Sequence variants of a nanobody against a UBP-type domain-containing protein

The target is a UBP-type domain-containing protein, with the sequence: MATCSHLDQVVLLEPAQPVAGCEECLRTGGRWVHLRMCQTCGQIGCCDSSPNRHASKHALEESHPILRSVEPGEHWSWCVIDEVAFELRPGA

The starting nanobody is: QLQLVESGGGLVQAGGSMRLSCAASRNIDNFLMGWHRQAPGKQRELVAKILGDVTLYADSVKGRFTISRDNTKNTVYLQMNSLKVEDTAVYYCAAFDGDYLEKYWGQGTQVTVSS

Predicted structure:
């Protein structure tokens, strides 16, 4: 497993609320392909294959480099700065 | 497969300016593009990243370096101003696709800043 130097910024392992969509896209009428959650503040944004790429933009703008997939059955996280993927488990 | 080729490096005096270019072999609109550098005996470090209009800079270069992109030419640039001897390094262009977890690196271009 690759090492990430930003793991101390992880606050949330799971979404605090049911995931309805990319928050900014819902506000503006945009569309998304897959959803990601910021593991520092819980923002739900759209993936890099989406037109607006809100999740990665949020990570860069807010300096919250760790995000995870919130698609059904996906449990991976990744760091936008260190460019590594990993899986975080609750209670580990 | 994405190929990245850096150019524009060379020798420059401290206080000077230099512009690096990174040409991509295909469309880079969906990639998180960036510049990294590695000085002799040190680990590679991030210099700057760009996604769309959003940029991020390492603290050591903020205010002196500017990353930009021209998607019509599939090219990313690094404008380096007020260069210091400690900016001496091999500079690498990088592309990262966070959806497929794929990373691509160029071969690097040497930047040498003399006092």

All structures and mutation effects here are inferred from computational prediction, not measured.

With the starting nanobody as the template, what does F96M+D99E+L101Y in CDR3 do? It comes out behind in the prediction. In the template, F96 and L101 rest on target W78, while D99 forms a salt bridge with target R36. The candidate cannot be placed reliably, and no single mutation can be blamed.

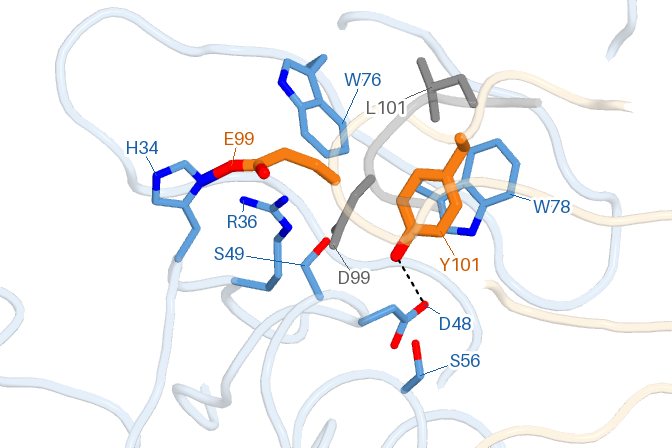
D99E+L101Y is shown near target R36, S49 and W78, with old side chains gray, new ones orange and target residues blue. In every panel, a dashed line is a polar contact in that particular model; only those that persist from model to model count as bonds in the text.

How does V54I+D99R fare? It is predicted to be neutral, so the template stays. In CDR2, isoleucine touches the same target helix residues as valine: K57, L60 and E61. Arginine loses the salt bridge to target R36 but still lies against target D48 and S49, suggesting that this bridge is not essential.

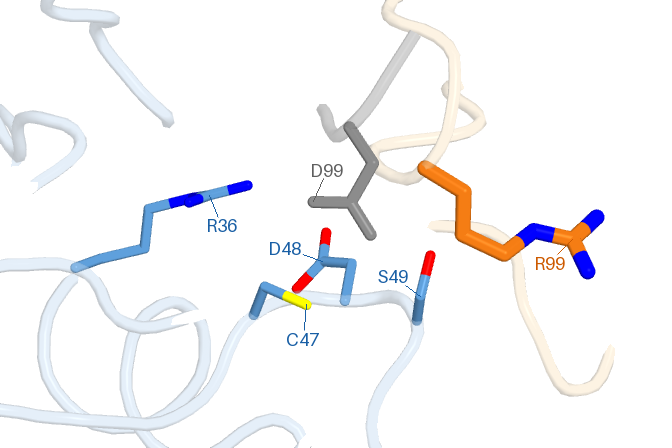
D99R is shown with target R36, C47, D48 and S49.

What follows from L56I+L101N? The predicted effect is negative. The template's L56, in CDR2, contacts target L60 and I81, and its L101 covers target W78 and A85. Reshaping one hydrophobic contact and making the other polar could both cost something, but the candidate's position is too uncertain to tell.

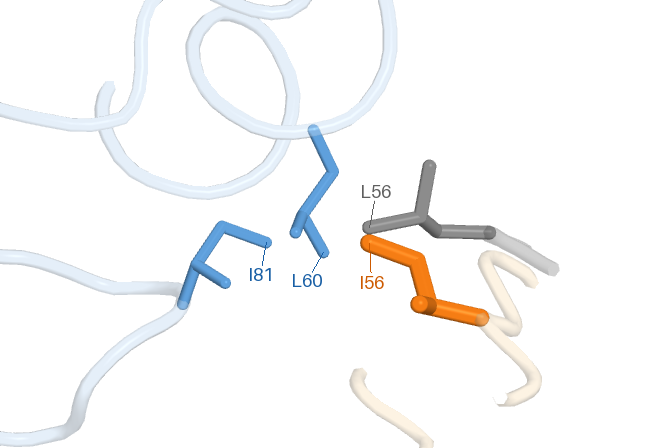
L56I appears beside target L60 and I81.

Does K49I+D99H help or hurt? It is predicted to impair binding. In CDR2, K49 forms a salt bridge with target E83 and a hydrogen bond to the backbone of target V80. Isoleucine can do neither, although with no dependable structure its effect cannot be separated from that of histidine.

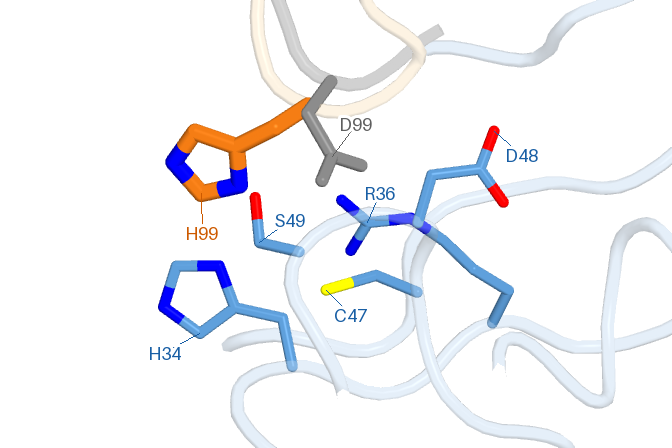
D99H is drawn with target H34, R36, D48 and S49.

What is the effect of L51E+F96L? The pair is computed to be unfavorable. The template's L51, in CDR2, nestles against target R53, S56 and K57, and its F96 meets target W78 and E83. The candidate has no trustworthy placement, but losing a hydrophobic side chain at one site or an aromatic ring at the other may weaken packing.

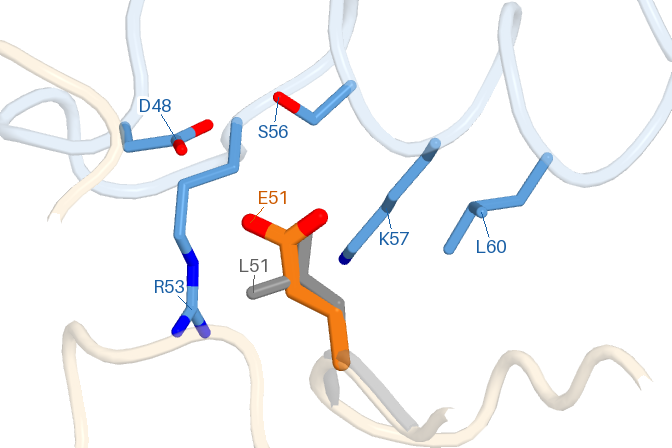
L51E is overlaid on the template's pose, near target R53, S56 and K57.

How does the CDR3 mutation G98K compare with the template? It comes out behind in the prediction. Glycine only grazes target D48, W76 and W78. Lysine might seem a match for the acidic D48, yet no reliable complex emerges, perhaps because the side chain is too long for the space.

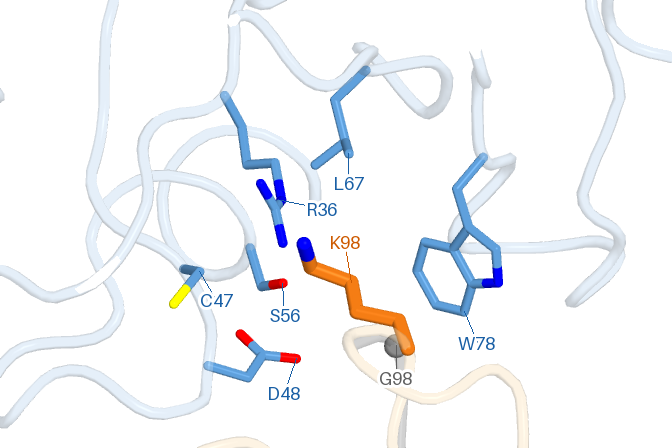
G98K is shown among target R36, D48 and W78.

What happens with V54H? It is predicted to be deleterious. Valine fits against target K57, L60 and E61, and a wider, more polar ring may suit that helix surface less well. The contacts of histidine itself remain uncertain.

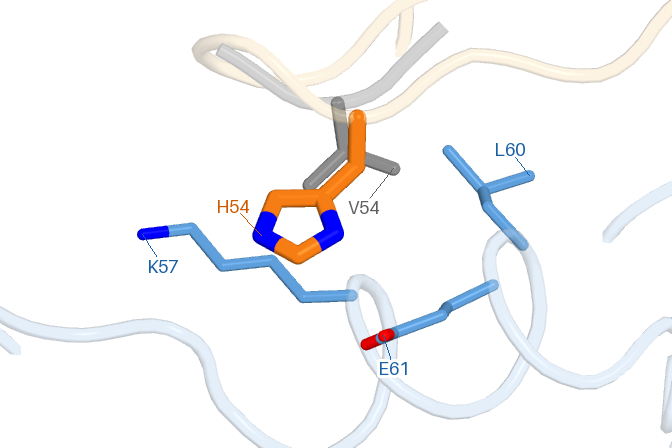
V54H is drawn beside target K57, L60 and E61.

What about D29Y+V54Y? The predicted effect is negative. In CDR1, D29 makes a backbone hydrogen bond with target R53, which need not depend on its side chain. Another ring at binder position 54 is a plausible cause, given the histidine result, but this poorly defined complex cannot confirm it.

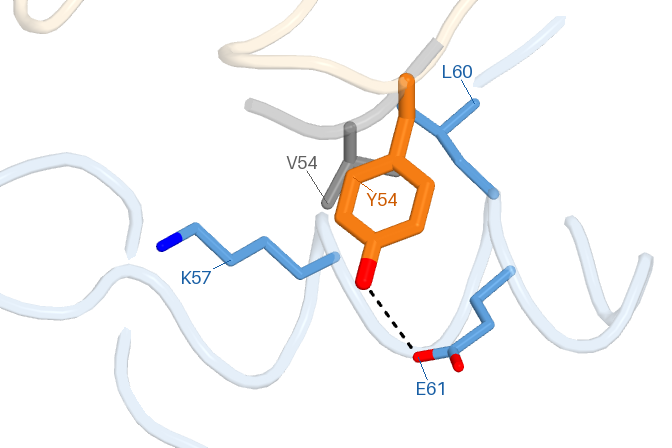
V54Y appears with target K57, L60 and E61.

What does removing the side chain through V54G do? It is predicted to impair binding. Glycine has nothing to replace valine's packing on the target helix, and the candidate finds no convincing position. Taken together, the variants suggest that binder position 54 prefers a medium-sized aliphatic residue.

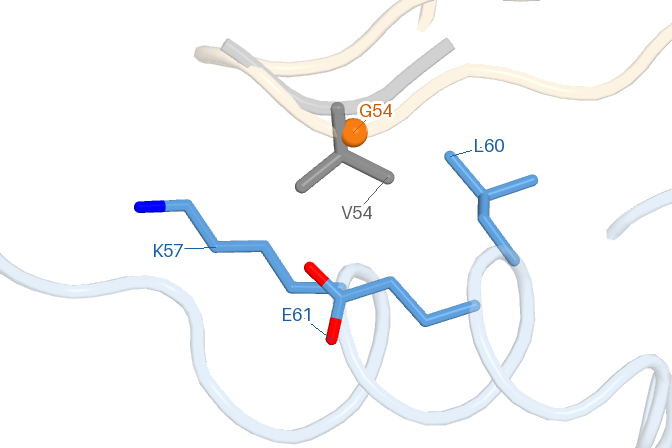
V54G is shown next to target K57, L60 and E61.

How does L51F+G98F+L101M turn out? It is computed to be unfavorable. Rings replace the leucine beside target S56 and the glycine beside target D48, while methionine alters the contact with target W78. Crowding is a reasonable guess, though there is no dependable structure to check it against.

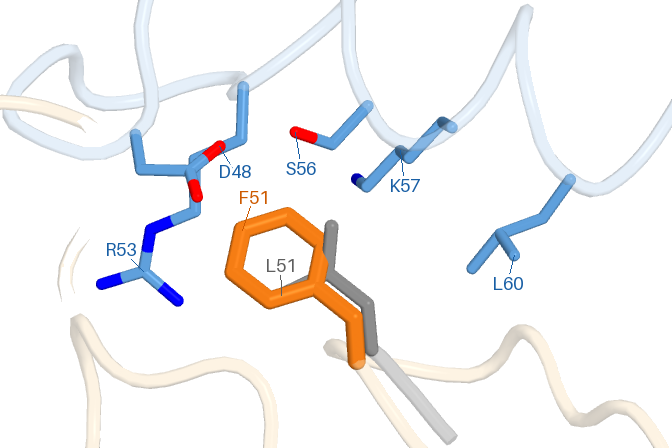
L51F is drawn among target D48, R53, S56, K57 and L60.

What is the effect of G98S? It comes out far ahead in the prediction and becomes the template. Where glycine made little contact, serine hydrogen-bonds to target D48 and leans on target W78. Nearby packing shifts too, with binder L32 now reaching target V80. A small polar side chain seems to use a space that lysine, and perhaps phenylalanine, overfills.

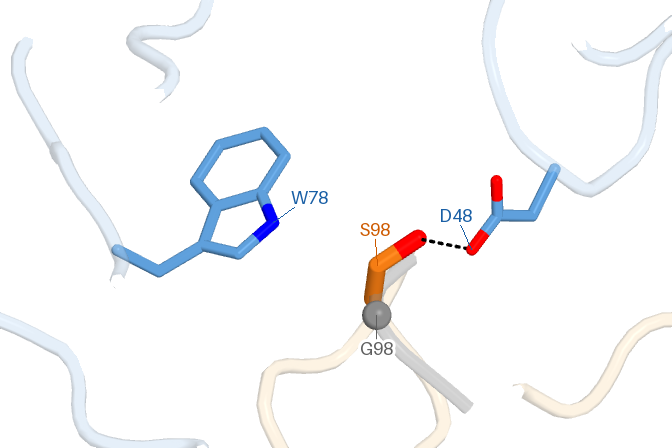
G98S is shown with target D48 and W78.

With serine in place, what does N30Y+F96Y do? The predicted effect is strongly negative. Binder residue 30, in CDR1, still touches target S49, and residue 96 still touches target W78 and E83. Binder L32 loses its contact with target V80 while K49 gains packing against target E83, but such modest shifts do not explain so large a drop.

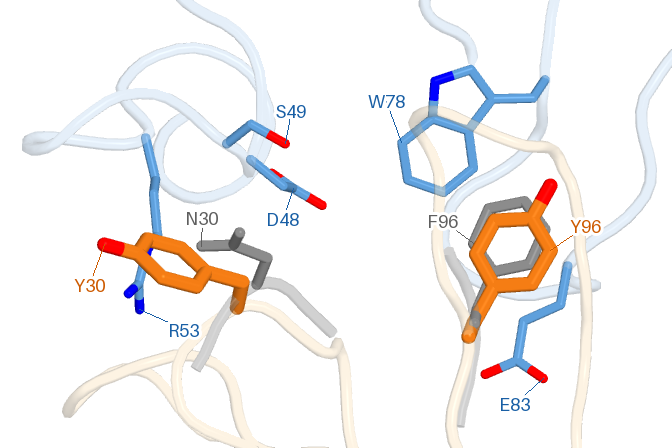
N30Y+F96Y appears with target S49, R53, W78 and E83.

How does L32I+G52D fare? It is predicted to improve binding, and both mutations join the template. In CDR1, isoleucine keeps leucine's contact with target V80. In CDR2, glycine hardly reached target R53, whereas aspartate forms salt bridges with both R53 and K57. Binder N30 also gains a hydrogen bond to target R53. Charge pairing is an appealing explanation, although neither mutation is tested alone.

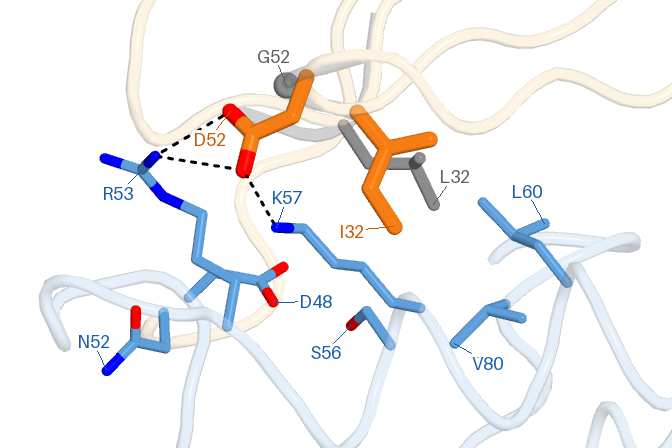
L32I+G52D is drawn with target R53, K57 and V80.

What follows from D29Q+K49S+F96L? The candidate is predicted to be strongly deleterious. Glutamine loses the backbone hydrogen bond with target R53, and serine gives up lysine's interactions with target V80, I81 and E83. Leucine still meets target W78 and E83, but without a ring. A new hydrogen bond from binder H36 to target E83 apparently cannot offset the combined losses.

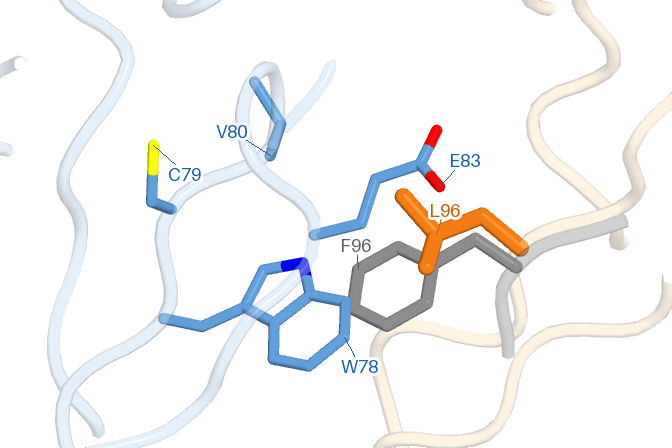
F96L is shown near target W78, V80 and E83.

What does D99E do on its own? It is predicted to be neutral, and aspartate stays. Glutamate keeps the salt bridge with target R36 and trades hydrogen bonds to target S49 for ones to target H34 and the D48 backbone. The exchange appears roughly even.

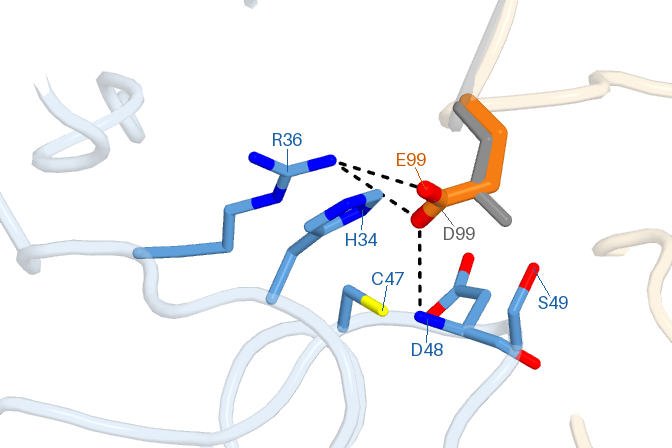
D99E appears among target H34, R36, C47, D48 and S49.

How does S98D compare? It comes out level in the prediction, so serine stays. Aspartate gains a salt bridge with target R36 and a hydrogen bond to the backbone of target D48, but it also sits close to the negative charge of D48. Attraction and repulsion may cancel.

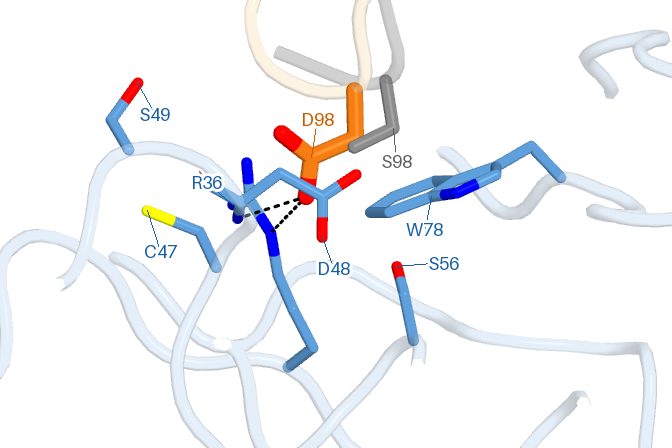
S98D is drawn with target R36, D48 and W78.

What happens with K49W+S98K? The pair is computed to be highly unfavorable. Tryptophan cannot keep lysine's salt bridge with target E83, and the serine that bonds to target D48 gives way to a long side chain that already fared poorly there. Both could contribute, though the new arrangement cannot be modelled with confidence.

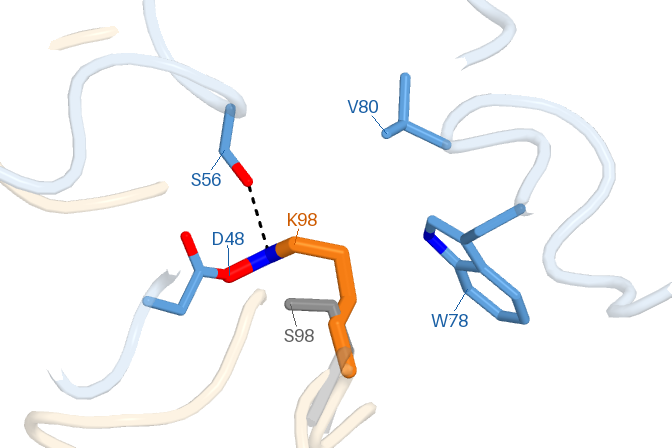
S98K is shown near target D48, S56, W78 and V80.

Does L51I+D53G+K103S help or hurt? It is predicted to be beneficial and becomes the template. Isoleucine keeps leucine's contacts with target R53 and S56 and adds D48, K57 and L60. In CDR3, serine hydrogen-bonds to target E83, which lysine merely rested against. Binder position 53, in CDR2, has no consistent contact before or after, so any effect there is probably indirect. The credit belongs to the set.

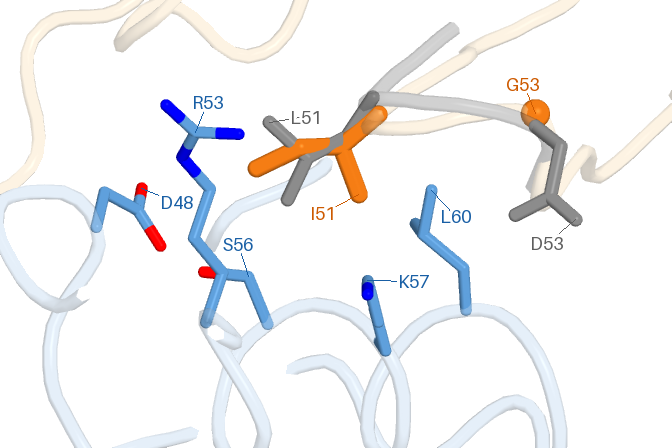
L51I+D53G appears with target D48, R53, S56, K57 and L60.

What is the effect of D99S+S103N? The candidate comes out behind in the prediction. Serine keeps a hydrogen bond to target S49 but loses the salt bridge with target R36. Asparagine bonds to the backbone of target E83 instead of its side chain, and binder K49 loses its hydrogen bond to target V80. Since the earlier candidate carrying D99R held level, the missing salt bridge may not be the whole explanation.

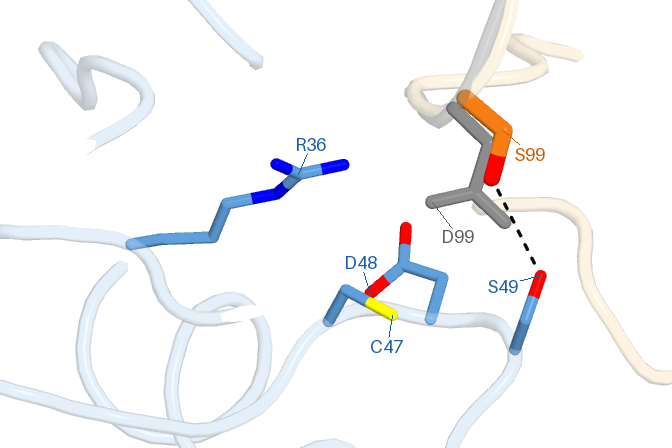
D99S is drawn beside target R36, C47, D48 and S49.

The best design overall carries L32I+L51I+G52D+D53G+G98S+K103S and comes out far ahead of the starting nanobody in the prediction, with a confidently modelled interface. Its sequence is: QLQLVESGGGLVQAGGSMRLSCAASRNIDNFIMGWHRQAPGKQRELVAKIIDGVTLYADSVKGRFTISRDNTKNTVYLQMNSLKVEDTAVYYCAAFDSDYLESYWGQGTQVTVSS

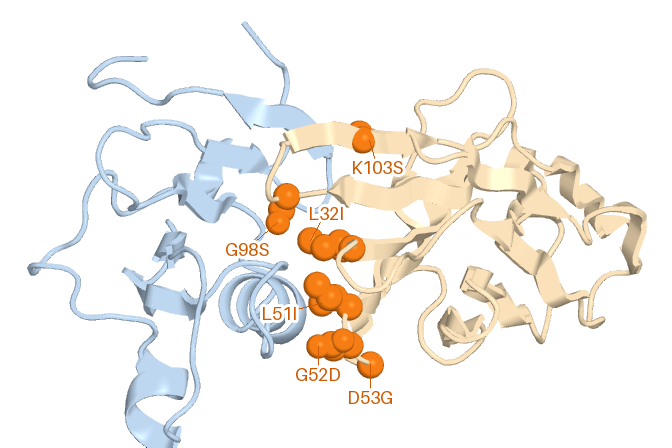
The whole final complex shows the target in pale blue, the binder in pale orange and the side chains that differ from the start as orange spheres.

Against this target, the predictions most clearly favor a small polar residue at binder position 98, where serine bonds to target D48 and aspartate does about as well. They favor aliphatic residues at binder positions 51, 54 and 56, along the target helix from S56 to E61, and retaining F96 and L101 over target W78. Lysine at 49 suits target E83 and the V80 backbone, aspartate at 52 complements target R53 and K57, isoleucine at 32 covers target V80, and serine at 103 bonds to target E83. Apart from positions 54 and 98, these preferences rest on combined mutations. Binder position 99 is more forgiving, with either acidic residue pairing with target R36.

The predictions disfavor long or bulky side chains at binder position 98 and either rings or glycine at 54. Every candidate that replaces binder K49, F96 or L101 also falls behind, always alongside other mutations, so these residues are best kept.